The target was an ABM domain-containing protein from Clostridiaceae, possibly a single domain of a longer chain. The binder, a nanobody, addressed a site made up of helices, neighbouring loops and part of a strand. Every structure and binding effect described here came from prediction, and none from measurement.

Target sequence: MYTRILRYSVIPEKKEEFLDIQQEIADTYLNSMGGRMQFIRNNNNEQEWIAIQQFESKELYERRIEEVFENIKGAGIPEQLEKILLTPAEETEMDDYYMFMEVIAEETL

Starting nanobody: QVQLQESGGGLVQPGGSLRLSCAASGDTFSDLAVGWYRQAPGHQRELVAVKNVAGYTDYTESVKGRFTISRDNARKMVYLQMNSLKPEDTAVYYCNAASAGGGVIFGKYDDYWGQGTQVTVSS

Folding the sequences together gives this model.
């Protein structure tokens, strides 16, 4: 499992635009290399968003990523994001990790 | 290629004011988000103020209401008006210009920094 974490500073009023753009980005990634993506926002700072991207392996990511970037660029996505981001996204990678345990609070009536 | 040069730093008493200036060169300045960052000794560099290409601004909490970022695209200038200065504002201040949207293409975005200008707030 290859994991990437991206931190965004987004104009709070542009939440819906950000999510629409991220859906298009996610479709481009997932169509090329599969995996899963999660998008979360800091409740105490509504401009802070985190995208969690998980792919089968770093090797698969490296093999497909240039195609993904060309498609994102060709769709005009960087220009759209320029209007709603305050700063460039910051990223961190975590290579070769497994989700060993996931614990979810279960809501009861 | 964008180059940035800060000026206007110095020594000021608490409660005083300074205006920082950042002169930019290069054809694409108006296409970039602009910002001011600061770094005190022993601390990480932190965002102070940012203004994106659409004119939206944000400030770190400790400077809201005291500092104002502005830009003049025709003269390729970025400014930081700093009022009601406090000793905790003492730092090296850096001008930044970056393609915020270009960051979606990891490692392929424009990100330019000045050399810094010292601001010291002391009695």
């Amino acid at each position: 499992m290859y994991t990437r974490i991206l931190r965004y500073s987004v104009i709070p009023e542009k939440k819906e635009e950000f999510l629409d753009i991220q859906q298009e980005i996610a479709d481009t990634y997932l169509n090329s290399m599969g995996g899963r993506m999660q998008f979360i926002r800091n409740n105490n700072n509504e401009q802070e968003w985190i995208a969690i991207q998980q792919f089968e392996s770093k090797e698969l990511y490296e093999r497909r990523i240039e195609e993904v970037f060309e498609n994102i660029k060709g769709a005009g996505i960087p220009e759209q994001l320029e209007k709603i981001l305050l700063t460039p996204a910051e990223e961190t990678e975590m290579d070769d990790y497994y989700m060993f345990m996931e614990v979810i609070a279960e809501e009861t009536l | 290629q964008v180059q940035l040069q800060e000026s206007g730093g110095g020594l000021v008493q608490p409660g005083g004011s300074l205006r920082l200036s950042c002169a930019a060169s290069g054809d694409t300045f108006s296409d970039l988000a602009v910002g001011w960052y600061r770094q005190a000794p022993g601390h990480q560099r932190e965002l102070v103020a940012v203004k994106n290409v659409a004119g939206y601004t944000d400030y770190t909490e400790s400077v809201k209401g005291r500092f104002t970022i502005s830009r003049d695209n025709a003269r390729k200038m970025v400014y930081l008006q700093m009022n009601s200065l406090k000793p905790e504002d003492t730092a090296v201040y850096y001008c930044n210009a970056a393609s915020a949207g270009g960051g979606v293409i990891f490692g392929k975005y424009d990100d330019y920094w000045g050399q810094g200008t010292q601001v010291t707030v002391s009695s």

Residues are numbered sequentially along each chain, not by an antibody scheme. In the starting nanobody's CDR2, N52 hydrogen-bonded to the backbone of target K83 and L85, and D58 to target Q47, while V50, V53, A54 and Y56 added packing. In CDR3, the backbones of A100 and G101 hydrogen-bonded to target E82. Binder V104, I105 and F106 covered a patch including target F69, P78 and L81, and binder A98 and Y109 rested on target P88. This nanobody was the first working design.

## Round 1: D58R+A98R

D58R+A98R gave a far poorer predicted binder and was dropped. Binder D58 had hydrogen-bonded to target Q47 and touched target L86, while A98 lay against target P88. The variant could not be placed reliably on the target. Two long, positive side chains may have been hard to accommodate, but either swap could have been responsible.

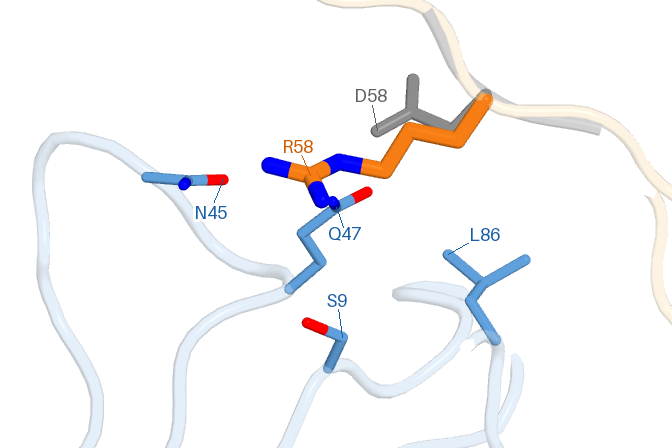
D58R overlaid on the earlier pose near target Q47 and L86, with the old side chain gray, the new one orange and target residues blue. Dashes in these pictures mark polar contacts in a single prediction; the discussion ignores those that don't recur across predictions.

## Round 2: V50K+F106V

With V50K+F106V, the nanobody was expected to be a much weaker binder, so the working design stood. Binder V50 had contacted target L86, and F106 had met target F69 and E91. No dependable complex emerged. Plausibly, lysine brought charge to a nonpolar contact, or the short, branched valine could not replace the ring.

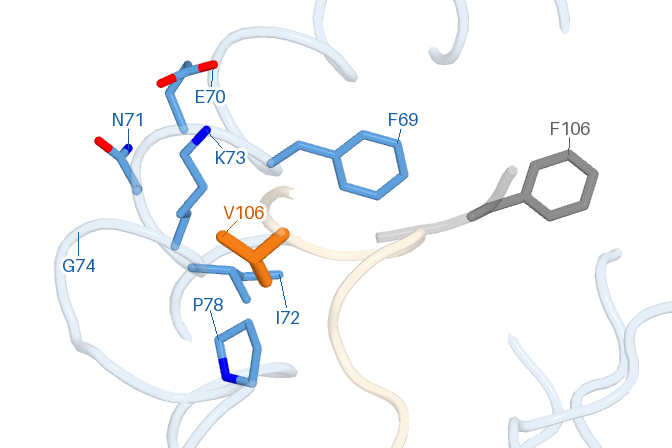
F106V overlaid on the earlier pose, near target F69, K73 and P78.

## Round 3: S99D+Y109E

S99D+Y109E was far inferior by the score and was set aside. In CDR3, S99 had only grazed target E82 and P88, and Y109 had leaned on that proline. The variant's position was uncertain. Both swaps added negative charge, so repulsion from target E82 was one possible cause.

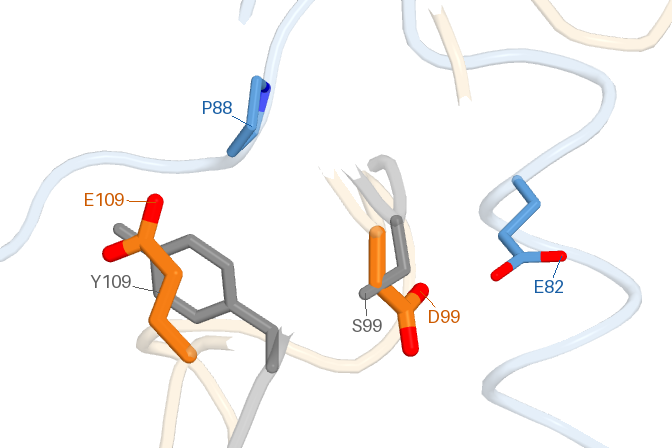
S99D+Y109E with target E82 and P88.

## Round 4: D31S+Y56T

The swaps D31S+Y56T produced a much poorer predicted binder and were not kept. D31 in CDR1 had scarcely reached target E82, whereas Y56 in CDR2 had packed against target I11 and K14. With no trustworthy pose to inspect, losing the tyrosine's broad surface seemed the likelier explanation, though the pair did not isolate it.

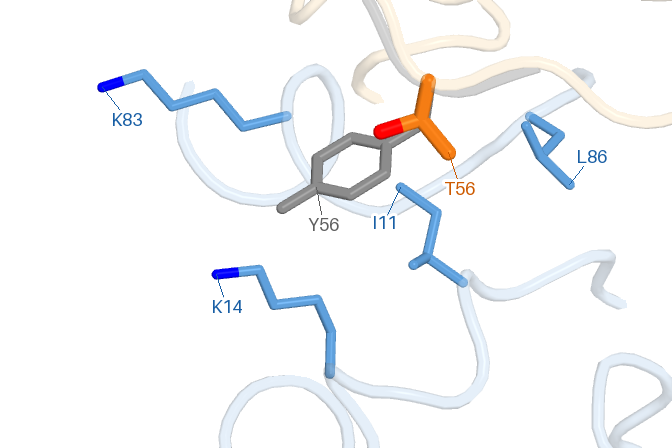
Y56T superimposed on the earlier pose, beside target I11 and K14.

## Round 5: D58N+G101N

D58N+G101N was expected to make a far weaker binder and was discarded. Binder D58 had hydrogen-bonded to target Q47, and the G101 backbone to target E82. Asparagine could in principle preserve both bonds, and no reliable pose showed what had gone amiss. Its polar side chain may have fitted badly at binder position 101, near target P78 and L81.

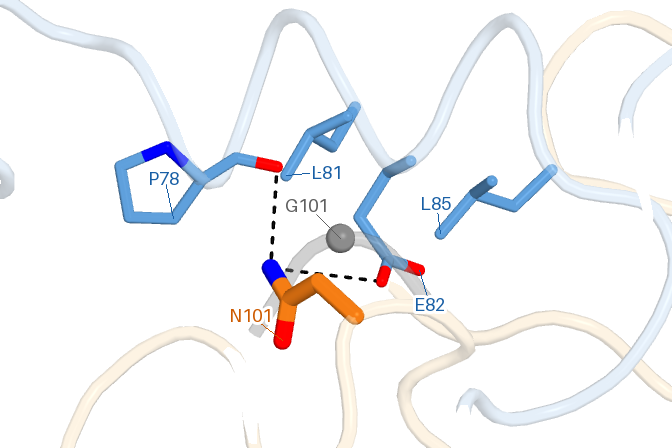
G101N with target P78, L81, E82 and L85.

## Round 6: V50R+A100T

By the score, V50R+A100T was greatly inferior, leaving the working design unchanged. Binder V50 had sat against target L86, and A100 against target L85 and T87. The new contacts could not be established. As in round 2, a positive charge replaced V50, suggesting that this spot preferred a nonpolar residue, although threonine's branching might also have interfered.

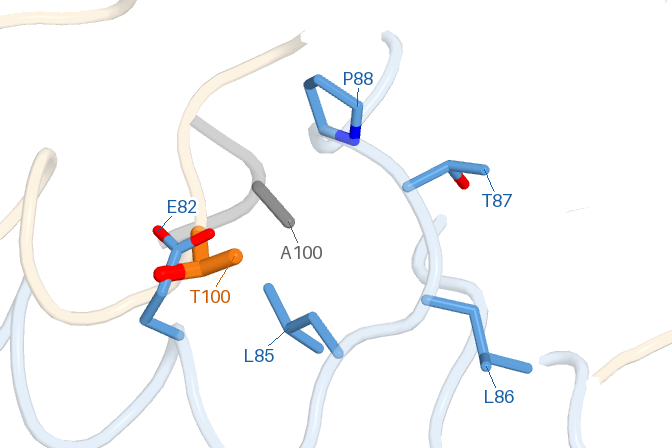
A100T overlaid on the earlier pose, near target E82, L85 and T87.

## Round 7: Y56S+S99N

A far poorer predicted binder resulted from Y56S+S99N, and it was dropped. Serine removed the ring that had covered target I11 and K14, while asparagine enlarged a residue lying just within reach of target E82 and P88. The variant found no convincing placement. This echoed round 4, but again the shortened binder position 56 came with a second swap.

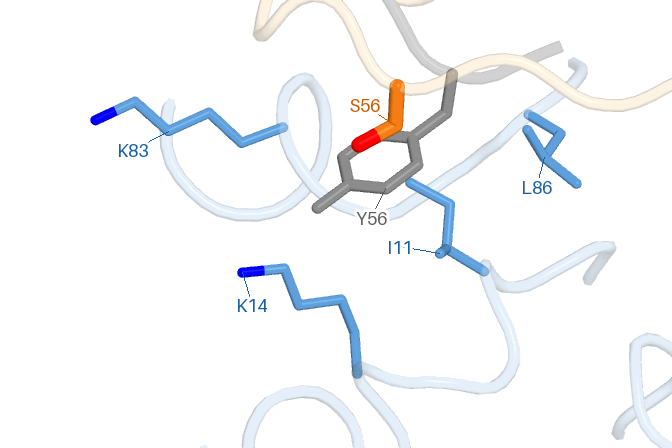
Y56S with target I11, K14, K83 and L86.

## Round 8: A33G+F106L

A33G+F106L was about level by the score and was not adopted. Binder position 33 remained marginal, brushing target E82 but no longer target L86. Binder L106 kept the contact with target F69 and gave up the one with target E91. Leucine apparently supplied enough nonpolar surface to stand in for phenylalanine.

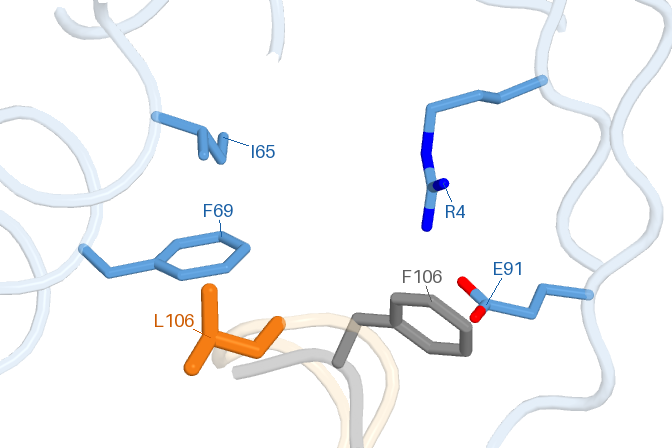
F106L with target R4, I65, F69 and E91.

## Round 9: A100L+G101A

A100L+G101A was expected to be a stronger binder and became the working design. Both CDR3 positions kept their backbone hydrogen bonds to target E82. L100 now spanned target L85, L86, T87 and P88, and A101 added packing against target P78, L81 and E82. Extra nonpolar surface probably filled available space without disturbing the backbone bonds.

Other contacts shifted too. Binder V104 gained target Y8 and L85, and I105 formed a backbone hydrogen bond to target Y29 while leaving target F69. Binder A98 lost its contact with target P88.

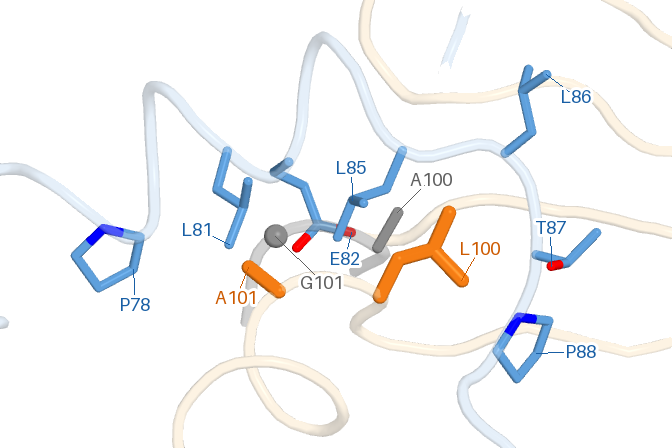
A100L+G101A with target P78, L81, E82 and L85 through P88.

## Round 10: V104F+I105L

V104F+I105L made a comparable predicted binder, and the working design stayed. Binder V104 had contacted target Y8, L81 and L85, whereas F104 met target E91. I105 had engaged target I25, Y29, I72, P78 and L81, whereas L105 met target L6. Several neighbouring contacts also disappeared. Gains elsewhere, including a backbone hydrogen bond between binder L100 and target A89, may have compensated, but the contacts did not readily explain the tie.

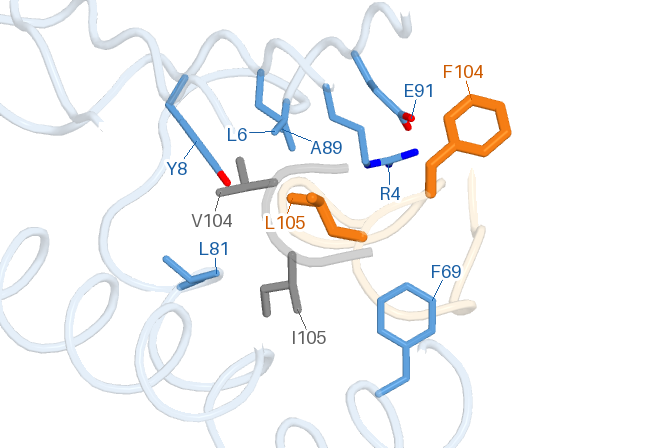
V104F+I105L with target L6, Y8, L81 and E91.

## Round 11: V53K+L100F

V53K+L100F proved far inferior by the score and was discarded. Binder V53 had lain against target E82 and K83, and L100 along target L85 through P88. No reliable arrangement was found for the variant. A rigid ring may have exceeded the room available to leucine, or the new lysine may have been unfavorable beside target K83.

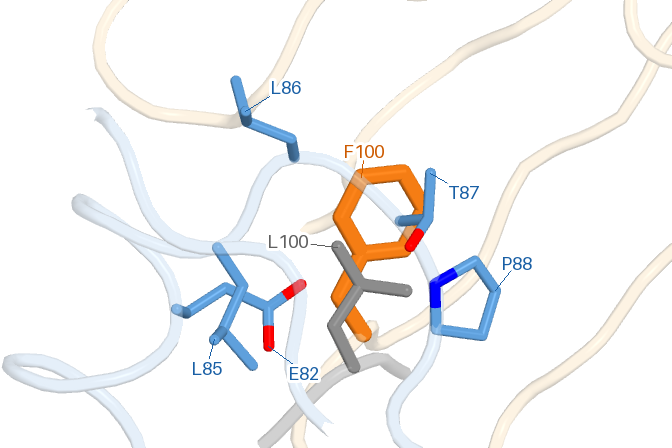
L100F with target E82 and L85 through P88.

## Round 12: F106L+G107P

After F106L+G107P, the nanobody was expected to bind about as well as before, and neither swap was retained. Binder F106 had touched target F69, K73 and P78, of which L106 kept only P78. However, P107 picked up target F69, where glycine had made little contact with anything. Binder A101 and V104 lost some packing, while new backbone hydrogen bonds reached target A89 and R4. The gains and losses seemed to cancel.

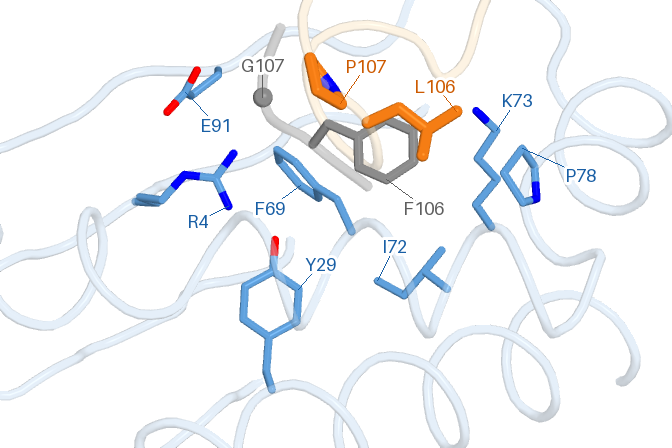
F106L+G107P with target R4, F69, K73 and P78.

## Round 13: G102L+F106Y

G102L+F106Y yielded a better predicted binder and was carried forward. Binder G102 had hardly met the target, but L102 packed against target F69. Y106 also held target F69, exchanged target K73 and P78 for I65 and E66, and hydrogen-bonded to that glutamate. Binder Y109 came away from target P88. Both the added nonpolar cover and the tyrosine's hydroxyl could have helped, and their shares were not separated.

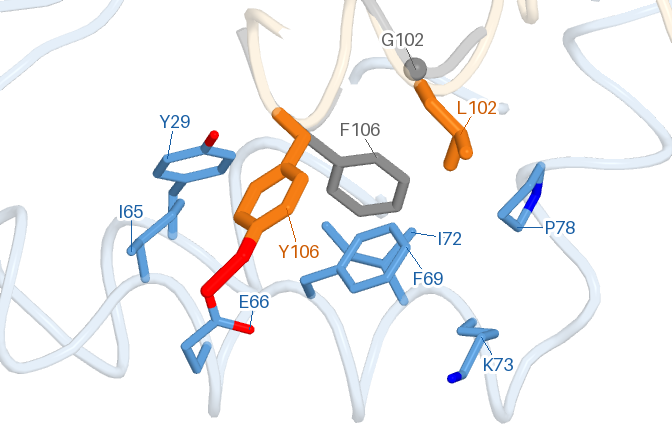
G102L+F106Y with target I65, E66, F69 and P78.

## Round 14: N52E+G107I

The N52E+G107I variant was expected to be a much weaker binder and was dropped. Binder N52 had hydrogen-bonded to the backbone of target K83 and L85, while G107 had only skirted target R4 and E91. The new pose was too uncertain to interpret. Glutamate lacks asparagine's hydrogen-bond donor, which may have broken that anchor, and isoleucine may have restricted the CDR3 loop.

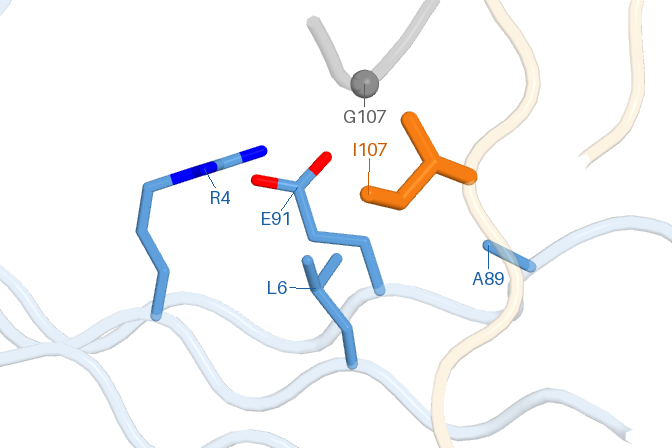
G107I superimposed on the earlier pose, near target R4, L6, A89 and E91.

## Round 15: V104F+Y109G

The score was essentially unchanged by V104F+Y109G, so the working design remained. Binder F104 kept valine's contacts with target Y8, L81 and L85 and extended to target F18, Q22 and I25. Binder position 109 had no consistent contact before or after. The wider packing brought no net benefit, which the contacts alone did not explain.

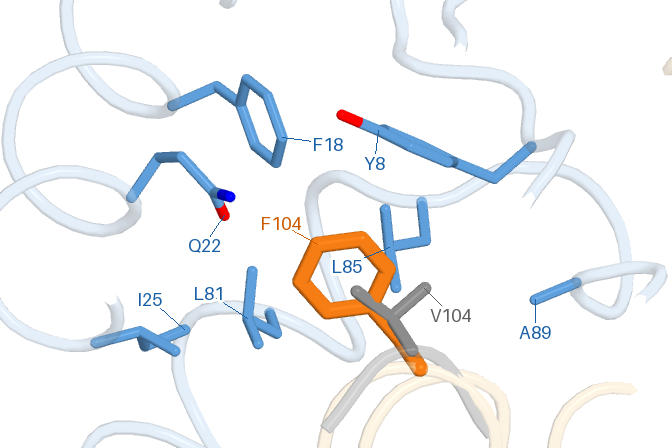
V104F with target Y8, F18, Q22, I25, L81 and L85.

## Round 16: N52R+Y106F

N52R+Y106F was a far poorer predicted binder and was set aside. It replaced the asparagine bonded to the backbone of target K83 and L85 and removed the hydroxyl available to target E66. No credible pose remained. Since earlier working designs had carried F106, suspicion fell mainly on arginine, which was probably too long to reproduce N52's geometry.

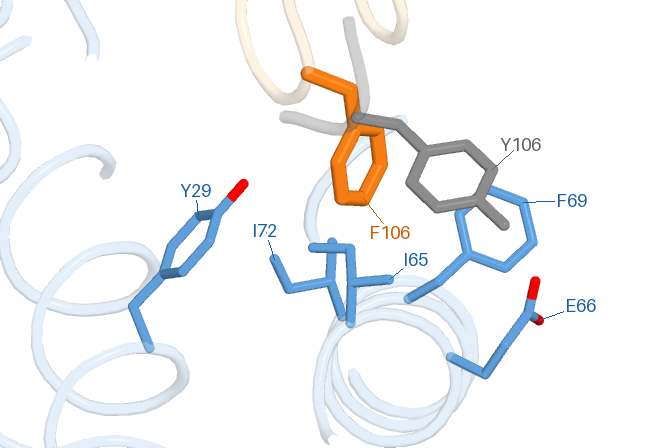
Y106F with target I65, E66 and F69.

## Round 17: I105W+G107L

I105W+G107L was inferior by the score and was not kept. Binder I105 had nestled among target I25, F69, I72, P78 and L81. Tryptophan retained all but P78 and still hydrogen-bonded to target Y29, while L107 found no lasting partner. Despite gains elsewhere, binder A101 lost target P78, and V104 lost target Y8 and L85. The added bulk may have shifted the loop out of its closest fit.

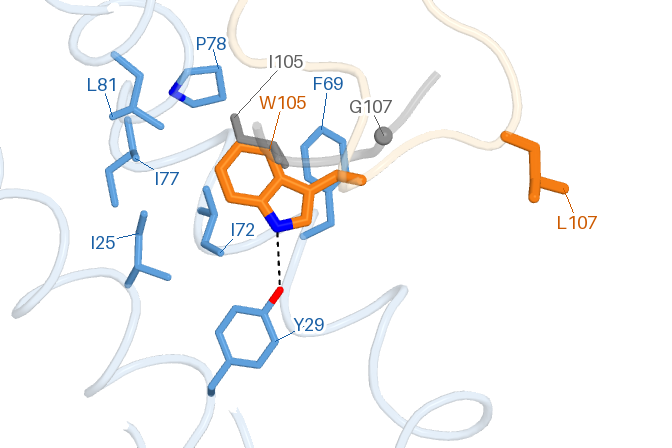
I105W+G107L near target I25, Y29, F69 and P78, with the old binder overlaid on the new pose.

## Round 18: A54E+A101G

A weaker binder was expected from A54E+A101G, and the working design stood. Binder E54 touched target K83 just as alanine had. G101 preserved the backbone hydrogen bond to target E82 but lost the packing against target P78, L81 and E82. That pointed to a useful role for alanine's methyl group, although a cost from the new glutamate could not be excluded.

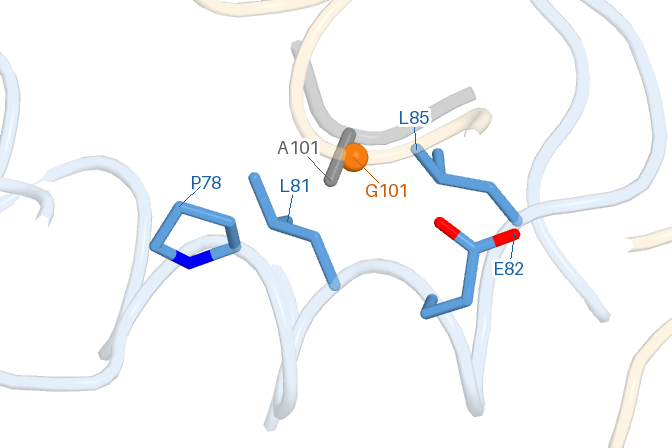
A101G with target P78, L81, E82 and L85.

## Round 19: D58Y+G103R

D58Y+G103R was superior by the score and entered the working design. Binder Y58 traded aspartate's hydrogen bond to target Q47 for packing against target L86 and T87. R103 rested on target P88, where glycine had merely grazed target A89, and binder framework residue L47 gained target T87. Broader coverage of this target loop apparently outweighed the lost bond, with neither swap tested alone.

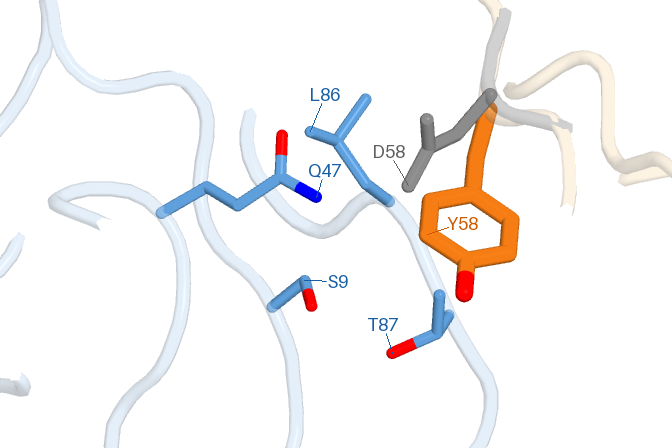
D58Y with target S9, Q47, L86 and T87.

## The resulting design

The best design combined A100L+G101A, G102L+F106Y and D58Y+G103R. It was a far better predicted binder than the starting nanobody, and its interface was modelled with confidence.

Final sequence: QVQLQESGGGLVQPGGSLRLSCAASGDTFSDLAVGWYRQAPGHQRELVAVKNVAGYTYYTESVKGRFTISRDNARKMVYLQMNSLKPEDTAVYYCNAASLALRVIYGKYDDYWGQGTQVTVSS

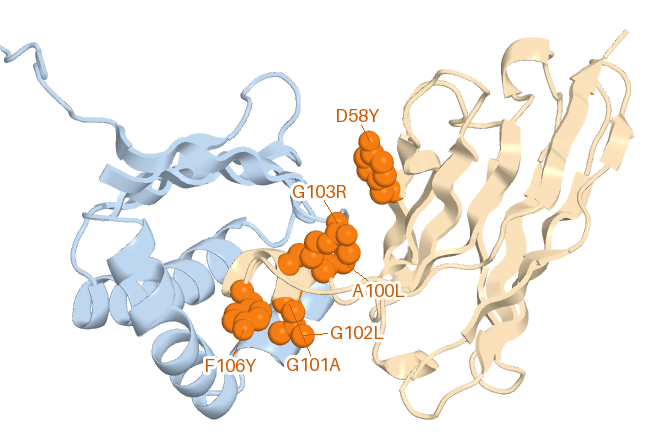
The whole final complex, with the target pale blue, the binder pale orange and side chains that differ from the start as orange spheres.

## What this target wanted

The predictions favored a largely nonpolar CDR3 held by backbone hydrogen bonds to target E82 and Y29. Leucine suited binder position 100 along target L85 through P88, and alanine suited 101 beside target P78 and L81. Binder L102, I105 and Y106 gathered around target F69, with the tyrosine also bonding to target E66. Valine sufficed at binder position 104, and R103 added contact with target P88.

In CDR2, the favored pattern kept N52's short amide against the target backbone, a nonpolar V50 and an aromatic Y56 on target I11, with Y58 covering target L86 and T87.

The predictions disfavored variants carrying charge at binder positions 50, 52 or 53, small polar residues at 56, threonine or phenylalanine at 100, asparagine or glycine at 101, or tryptophan at 105. Variants with isoleucine or leucine at 107, arginine at 98 or a replacement for S99 also fared poorly. Because every round changed two residues, these preferences for individual positions remained inferences.